A site that mixes histidines, aromatic rings and charges of both signs poses a double problem: a binder must cover the nonpolar surfaces while compensating the polar groups for the water they lose. The target here, a metal-dependent hydrolase from Bacteroidota, presents such a site to a helical minibinder of 63 residues.

Target sequence: MNDLELLKYPIGRFAMPTKITDEDVQEYIKILENLPTELTKTVENFDDEKFNTPYRENGWTVQQVITHVAEAHSIAYVRFKQGLEENKIVAKLHNEKKVSDYSGIKNTAVQKALQTITNVHDNWVLDLKSLSEQQLKLSFFYPDAGRQMSLPEFLAIFAWHSKHHFAHIKSLKDRMEW

Starting binder: GLSHLSPAERRRRVREIVEDIFHHNAGPELSEEFLMRIAREKYGVELDESDLELAREIIRELR

The predicted pose of the binder on its target:
Amino acid sequence: MNDLELLKYPIGRFAMPTKITDEDVQEYIKILENLPTELTKTVENFDDEKFNTPYRENGWTVQQVITHVAEAHSIAYVRFKQGLEENKIVAKLHNEKKVSDYSGIKNTAVQKALQTITNVHDNWVLDLKSLSEQQLKLSFFYPDAGRQMSLPEFLAIFAWHSKHHFAHIKSLKDRMEW
Amino acid sequence: GLSHLSPAERRRRVREIVEDIFHHNAGPELSEEFLMRIAREKYGVELDESDLELAREIIRELR
């Protein structure tokens, strides 16, 4: 694996597991649960210069990575909720918005993206934890993949995607000794 | 399309777009329709059939 490959794929390219155990699914849910806090903590002291730093040459800036995660995971949550509806599972409405303190982050776009990630992931995890063991094995049509996908497979994608982009930012922070 | 570019420039641009989409998403799981949509929505590029053939070649190289 060359140096550019390691910068682009710090935890490797996604490969769908051939077998996904119940323990794997619980690990995926834990990854989703932890992302908002881990991401916010990692960037809480960044100034605008750091937010405008690409995580690799010709790559996205930190701000662009965070914004992409907010957008992609908002869409993923909509797909998940549609998958529940396909399976006749009535999803609970979440009326509460978690108020998070981003006062140390002066970049408004990043603050907004982190709030979005926090809201999406908190609600997503609440929904996932409300499902029975059998409901966690449901399948639904995933338009972006163009095929039927099981919920374990869907969660594998977004657990990887969460760690993948977190690693872009964390690796940059470590290399730059921020 | 990208027909206004030289063949070499066109291949380079298609590769940039495909690799960017693959690298920022779970590329192996994404449909060709997803690639076309994101190319249009995020990059302003309508991939024609010759662009798609190049994209398929590049995807085979990436997998």

All structures and outcomes are computed, not measured by experiment. Each step makes one or two replacements in the working design, the best binder so far, and is judged against it.

## Step 1: Gly27 to Ala

If the binder is given Gly27 to Ala, it is predicted to bind far worse. This loop glycine has no lasting contact with the target, yet with alanine the binder cannot be placed reliably. The contacts do not explain this; the loop may need a backbone conformation that glycine adopts more easily. Gly27 stays.

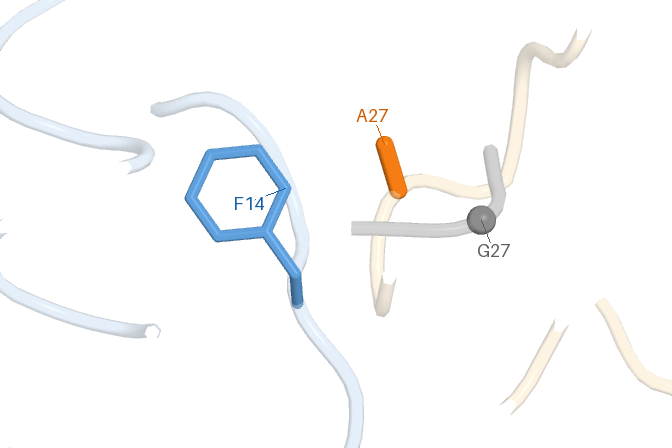
Gly27 to Ala, overlaid on the earlier pose near target Phe14, with the old residue gray, the new one orange and the target blue. These views use one predicted model apiece and draw its polar contacts as dashes; only those that persist from model to model count as bonds in the text.

## Step 2: His24 to Lys, Lys42 to Glu

If the binder takes on His24 to Lys and Lys42 to Glu, its predicted engagement is severely impaired. His24, in helix 1, rests against target Trp60 and His165, while its backbone hydrogen-bonds to His68, His161 and His165. Binder Lys42, in helix 2, forms a salt bridge with target Glu71.

The variant has no dependable bound arrangement. Lysine may fit the histidine cluster poorly, and glutamate may repel Glu71, but the effects cannot be separated. Neither replacement is kept.

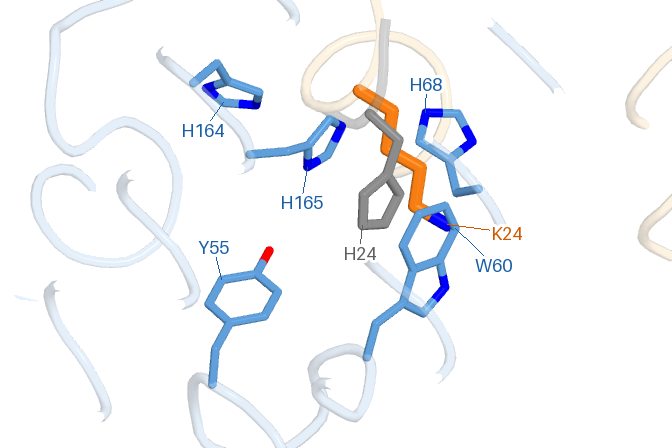
His24 to Lys, overlaid on the earlier pose among target Tyr55, Trp60, His68, His164 and His165.

## Step 3: Asn25 to Tyr, Phe34 to Gly

Together, Asn25 to Tyr and Phe34 to Gly raise predicted affinity. In the binder's loop, Asn25 only grazes target His68, Trp160 and His161, whereas tyrosine settles against His68. In helix 2, Phe34 lies against target Asp144, and glycine merely skims it and Pro143.

Elsewhere, binder His24 gains a hydrogen bond to target Tyr55 and Lys42 meets target Trp60, while Ala26 leaves target Ile157. Contact between the tyrosine and histidine rings is a plausible benefit, though neither replacement can be credited alone. Both enter the working design.

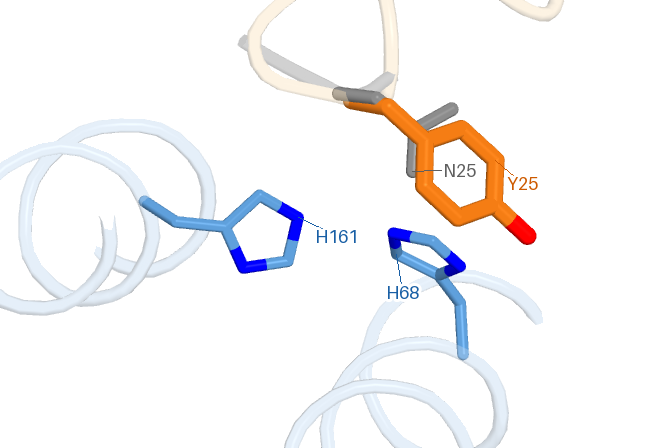
Asn25 to Tyr beside target His68 and His161.

## Step 4: Glu29 to Gly

With Glu29 to Gly, the modelled interface is far poorer than that of the working design. This loop glutamate lies along target Phe14, Met16 and Ile157 and pairs its charge with Arg147. Glycine can do neither, and no credible complex emerges. Lost contacts and a looser loop could both contribute. Glu29 is retained.

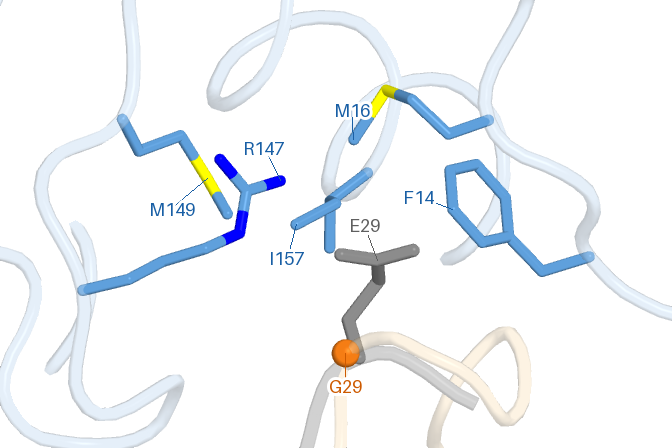
Glu29 to Gly, overlaid on the earlier pose with target Phe14, Met16, Arg147, Met149 and Ile157.

## Step 5: Ala26 to Gly

The predicted effect of Ala26 to Gly on binding is strongly unfavorable. The loop alanine sets its methyl group against target Phe14 and Trp160, while glycine makes no persistent contact. Binder His23 also loses its hydrogen bond to the backbone of target Lys8, and Lys42 leaves target Trp60. One methyl group apparently helps seat the whole loop, and Ala26 stays.

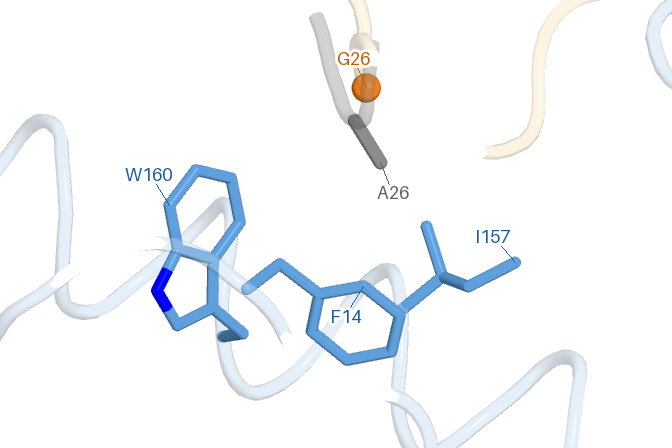
Ala26 to Gly near target Phe14, Ile157 and Trp160.

## Step 6: His24 to Asn

Given His24 to Asn, the binder is expected to bind less well. Asparagine preserves the contacts with target Trp60 and His165 and the backbone hydrogen bonds to the histidine cluster, but loses the bond to target Tyr55. The shorter amide probably cannot match the reach of the imidazole ring. The working design keeps His24.

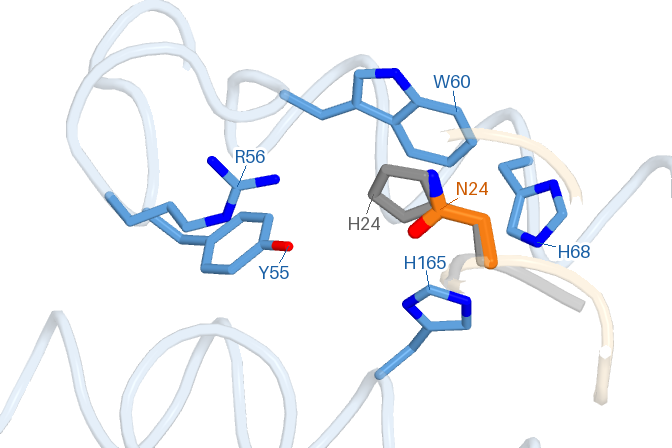
His24 to Asn among target Tyr55, Arg56, Trp60, His68 and His165.

## Step 7: Tyr25 to Glu, Leu30 to His

If the binder takes on Tyr25 to Glu and Leu30 to His, its modelled engagement is greatly weakened. Both positions are in the loop, where Tyr25 leans on target His68 and Leu30 on target Asp144. With the more polar pair, the binder's placement becomes uncertain. Stripping water from a carboxylate at position 25 may be costly, but either change could be responsible. Both are dropped.

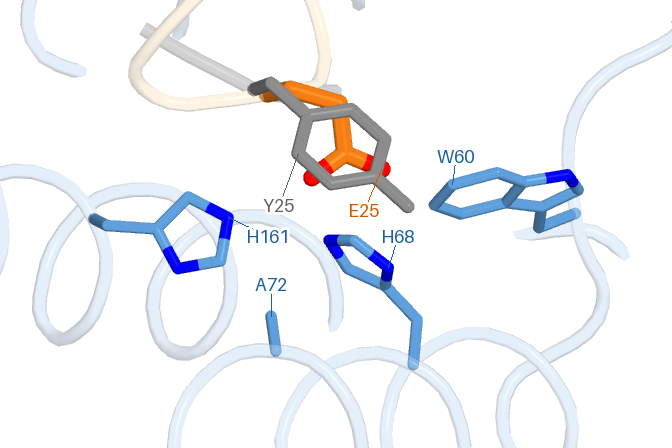
Tyr25 to Glu with target Trp60, His68, Ala72 and His161.

## Step 8: Leu62 to Phe

Leu62 to Phe lowers predicted affinity. In helix 3, the backbone of Leu62 hydrogen-bonds to target Arg13. Phenylalanine lies against that arginine instead, and binder Lys42 loses touch with target Trp60. Aromatic rings often associate well with arginine, but here the new contact seems not to repay the losses. Leu62 remains.

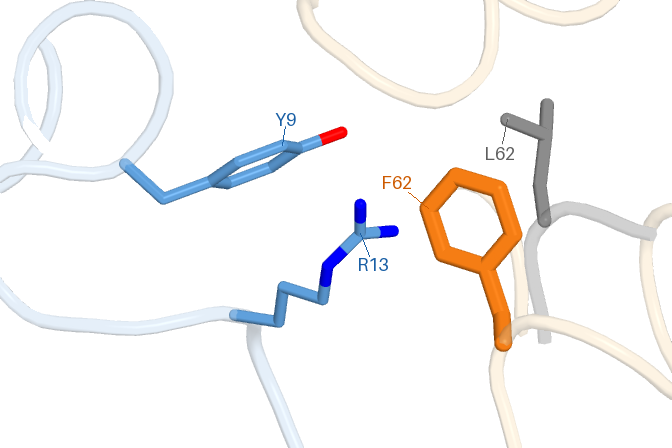
Leu62 to Phe near target Tyr9 and Arg13.

## Step 9: Leu30 to Ala, Lys42 to Leu

With Leu30 to Ala and Lys42 to Leu, the computed interface falls far below that of the working design. Alanine scarcely reaches target Asp144, and Leu42 keeps contact with target Trp60 but cannot form the salt bridge to Glu71. Binder Glu29 also slips from target Phe14 and Met16, and His23 loses its bond to the target's Lys8 backbone. These scattered losses suggest a shift in how the binder sits. Neither replacement is adopted.

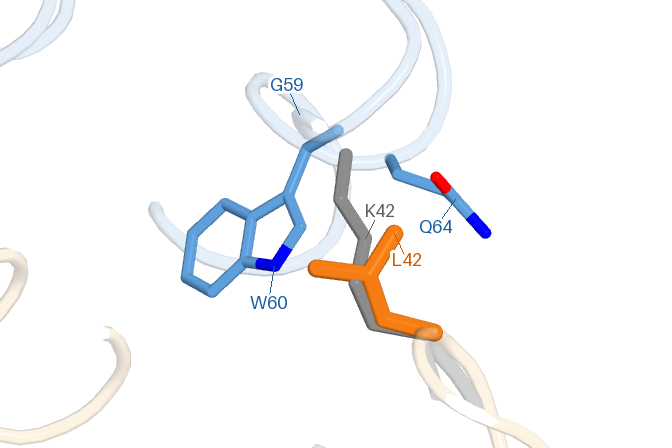
Lys42 to Leu, with the earlier binder overlaid on the new pose, near target Gly59, Trp60 and Gln64.

## Step 10: Leu30 to Ile, Tyr43 to Arg

For Leu30 to Ile with Tyr43 to Arg, the binding prediction is strongly unfavorable. Isoleucine only brushes target Asp144, and arginine gives up the faint contact that Tyr43, in helix 2, has with target Trp60. Binder His24 and Leu62 lose their hydrogen bonds to target Tyr55 and Arg13, respectively, and Lys42 parts from target Trp60. Branching near the backbone at position 30, or a new positive charge beside Lys42, might disturb the fit. Both are set aside.

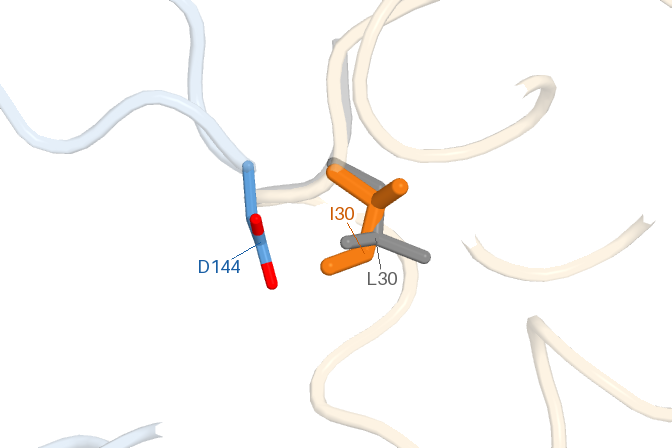
Leu30 to Ile beside target Asp144.

## Step 11: Lys42 to Leu

Given Lys42 to Leu alone, the binder is predicted to bind worse. Leucine loses the contact with target Trp60 and only grazes Glu71, with no salt bridge, which points to a role for the positive charge. The setback is smaller than in step 9, suggesting that Leu30 to Ala adds to the damage there. Lys42 stays.

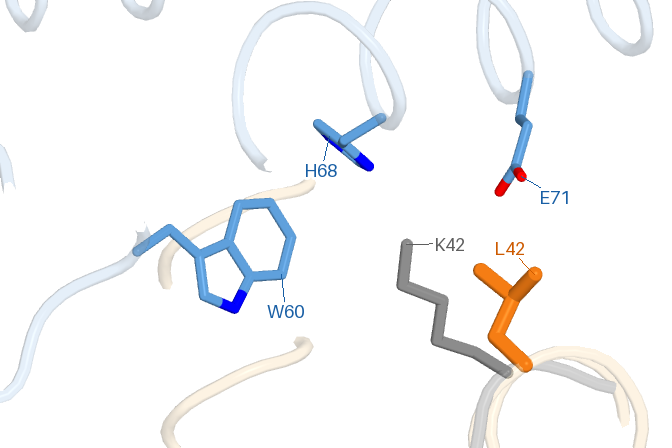
Lys42 to Leu with target Trp60, His68 and Glu71.

## Step 12: His23 to Glu

If the binder takes on His23 to Glu, its predicted engagement is enhanced. Either residue at this helix 1 position touches target Lys8, hydrogen-bonds to Tyr55 and bonds through its backbone to His164. Glutamate gives up packing against Tyr9 and the bond to the Lys8 backbone, but forms a salt bridge with target Arg56. The backbones of binder Phe22 and Glu23 now both bond to target Tyr9.

Farther away, binder Arg37 is no longer near the like charge of target Arg79, although Lys42 and Leu62 lose their links to target Trp60 and Arg13. The new ion pair and hydrogen bonds plausibly outweigh the losses. Glu23 joins the working design.

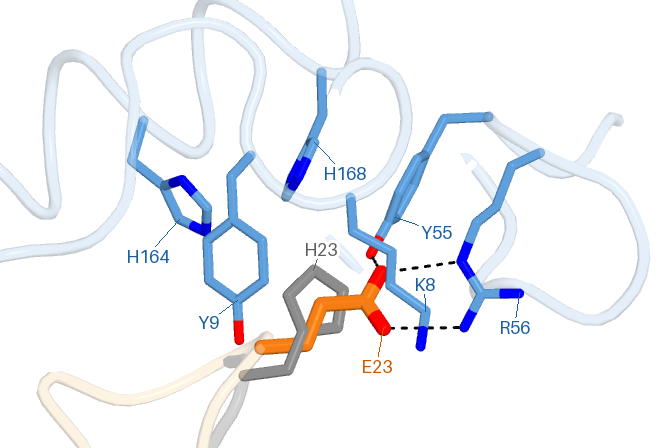
His23 to Glu among target Lys8, Tyr9, Tyr55, Arg56, His164 and His168.

## Step 13: Phe22 to Met, Ser31 to Phe

Phe22 to Met with Ser31 to Phe reduces computed affinity. In helix 1, Met22 lacks the backbone bond to target Tyr9 and only skims it and Arg13. In the loop, Ser31 bonds to the backbone of target Asp144 through both its hydroxyl and its own backbone, and rests on Ala145; phenylalanine hardly touches either. A new backbone bond between binder Gly34 and target Asp144 seems insufficient compensation. This step cannot apportion the loss, and neither change is kept.

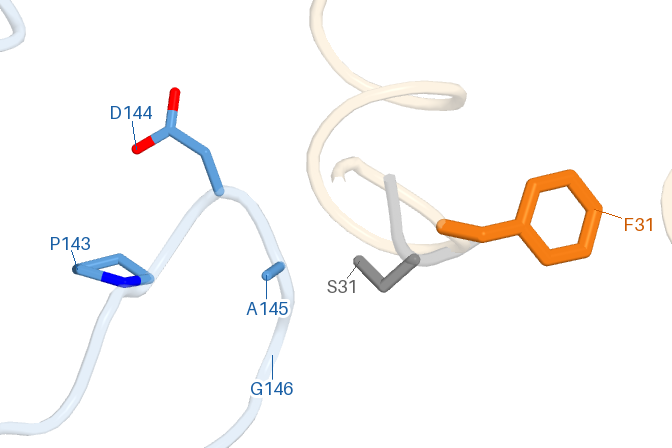
Ser31 to Phe beside target Pro143, Asp144, Ala145 and Gly146.

## Step 14: Pro28 to Glu

With Pro28 to Glu, the predicted interface is about equal to that of the working design. The loop proline lightly touches target Phe14, and glutamate brushes Phe14 and Arg13 without forming a salt bridge. Neither side chain appears to contribute much, and Pro28 is left in place.

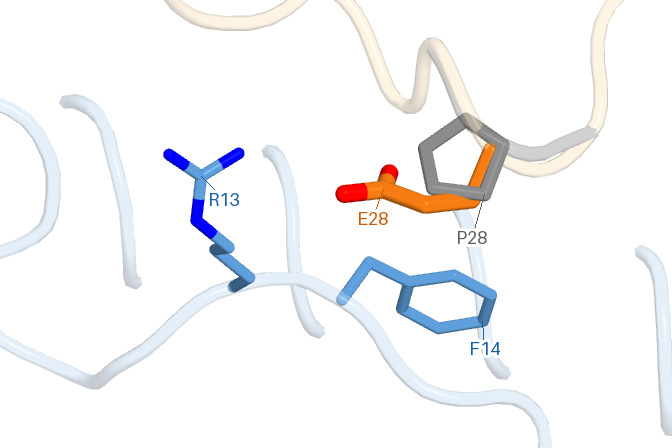
Pro28 to Glu near target Arg13 and Phe14.

## Step 15: Ser31 to Phe

On its own, Ser31 to Phe has an unfavorable predicted effect on binding. The serine's hydrogen bonds give way to glancing contacts with target Asp144, Ala145 and Gly146, and binder Gly34 again bonds to the Asp144 backbone. Binder Phe22 loses its bond to target Tyr9, and His24 its packing against target His165. This replacement could therefore account for step 13, probably because exposed target backbone suits a small hydroxyl better than a bulky ring. Ser31 is retained.

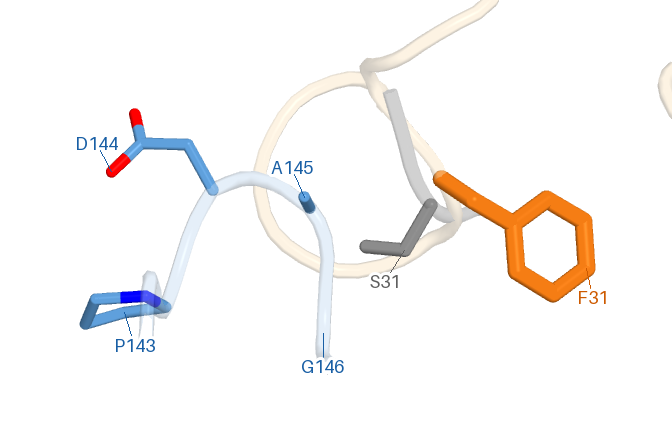
Ser31 to Phe with target Pro143, Asp144, Ala145 and Gly146.

## The resulting design

The best design is that of step 12, combining His23 to Glu, Asn25 to Tyr and Phe34 to Gly. Its interface is modelled with confidence, and it is predicted to bind far better than the starting binder.

Final binder: GLSHLSPAERRRRVREIVEDIFEHYAGPELSEEGLMRIAREKYGVELDESDLELAREIIRELR

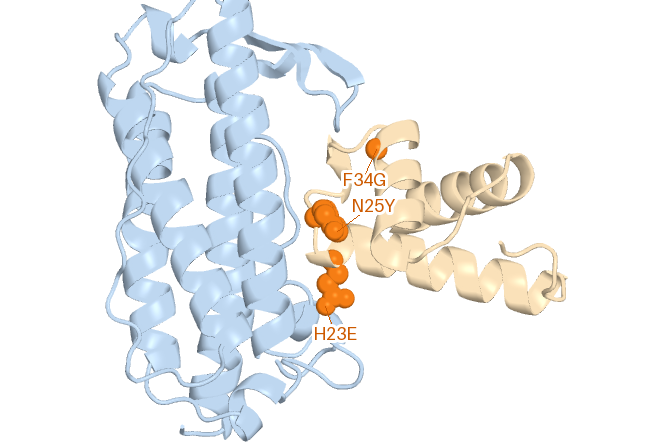
The final complex, with the target pale blue, the binder pale orange and side chains that differ from the start as orange spheres.

## What the target asks of a binder

The predictions favor an interface centered on the end of helix 1 and the following loop. Glutamate at binder position 23 complements target Arg56, and histidine at 24 reaches target Tyr55 while presenting its backbone to the histidine cluster. Tyrosine at 25 covers target His68, though its benefit is seen only alongside glycine at 34.

They also favor alanine at 26 against the target's aromatic rings, glycine at 27, and glutamate at 29 for both packing and pairing with target Arg147. Serine at 31 and, less certainly, leucine at 30 suit the target's Asp144 loop. Lysine at 42 supplies a partner for target Glu71, while position 28 accepts either proline or glutamate.

The changes to avoid, on these predictions, are removing the side chains at 26 or 29, enlarging 27, shortening 24, neutralizing 42, and putting phenylalanine at 31 or 62, where the ring comes at the cost of hydrogen bonds.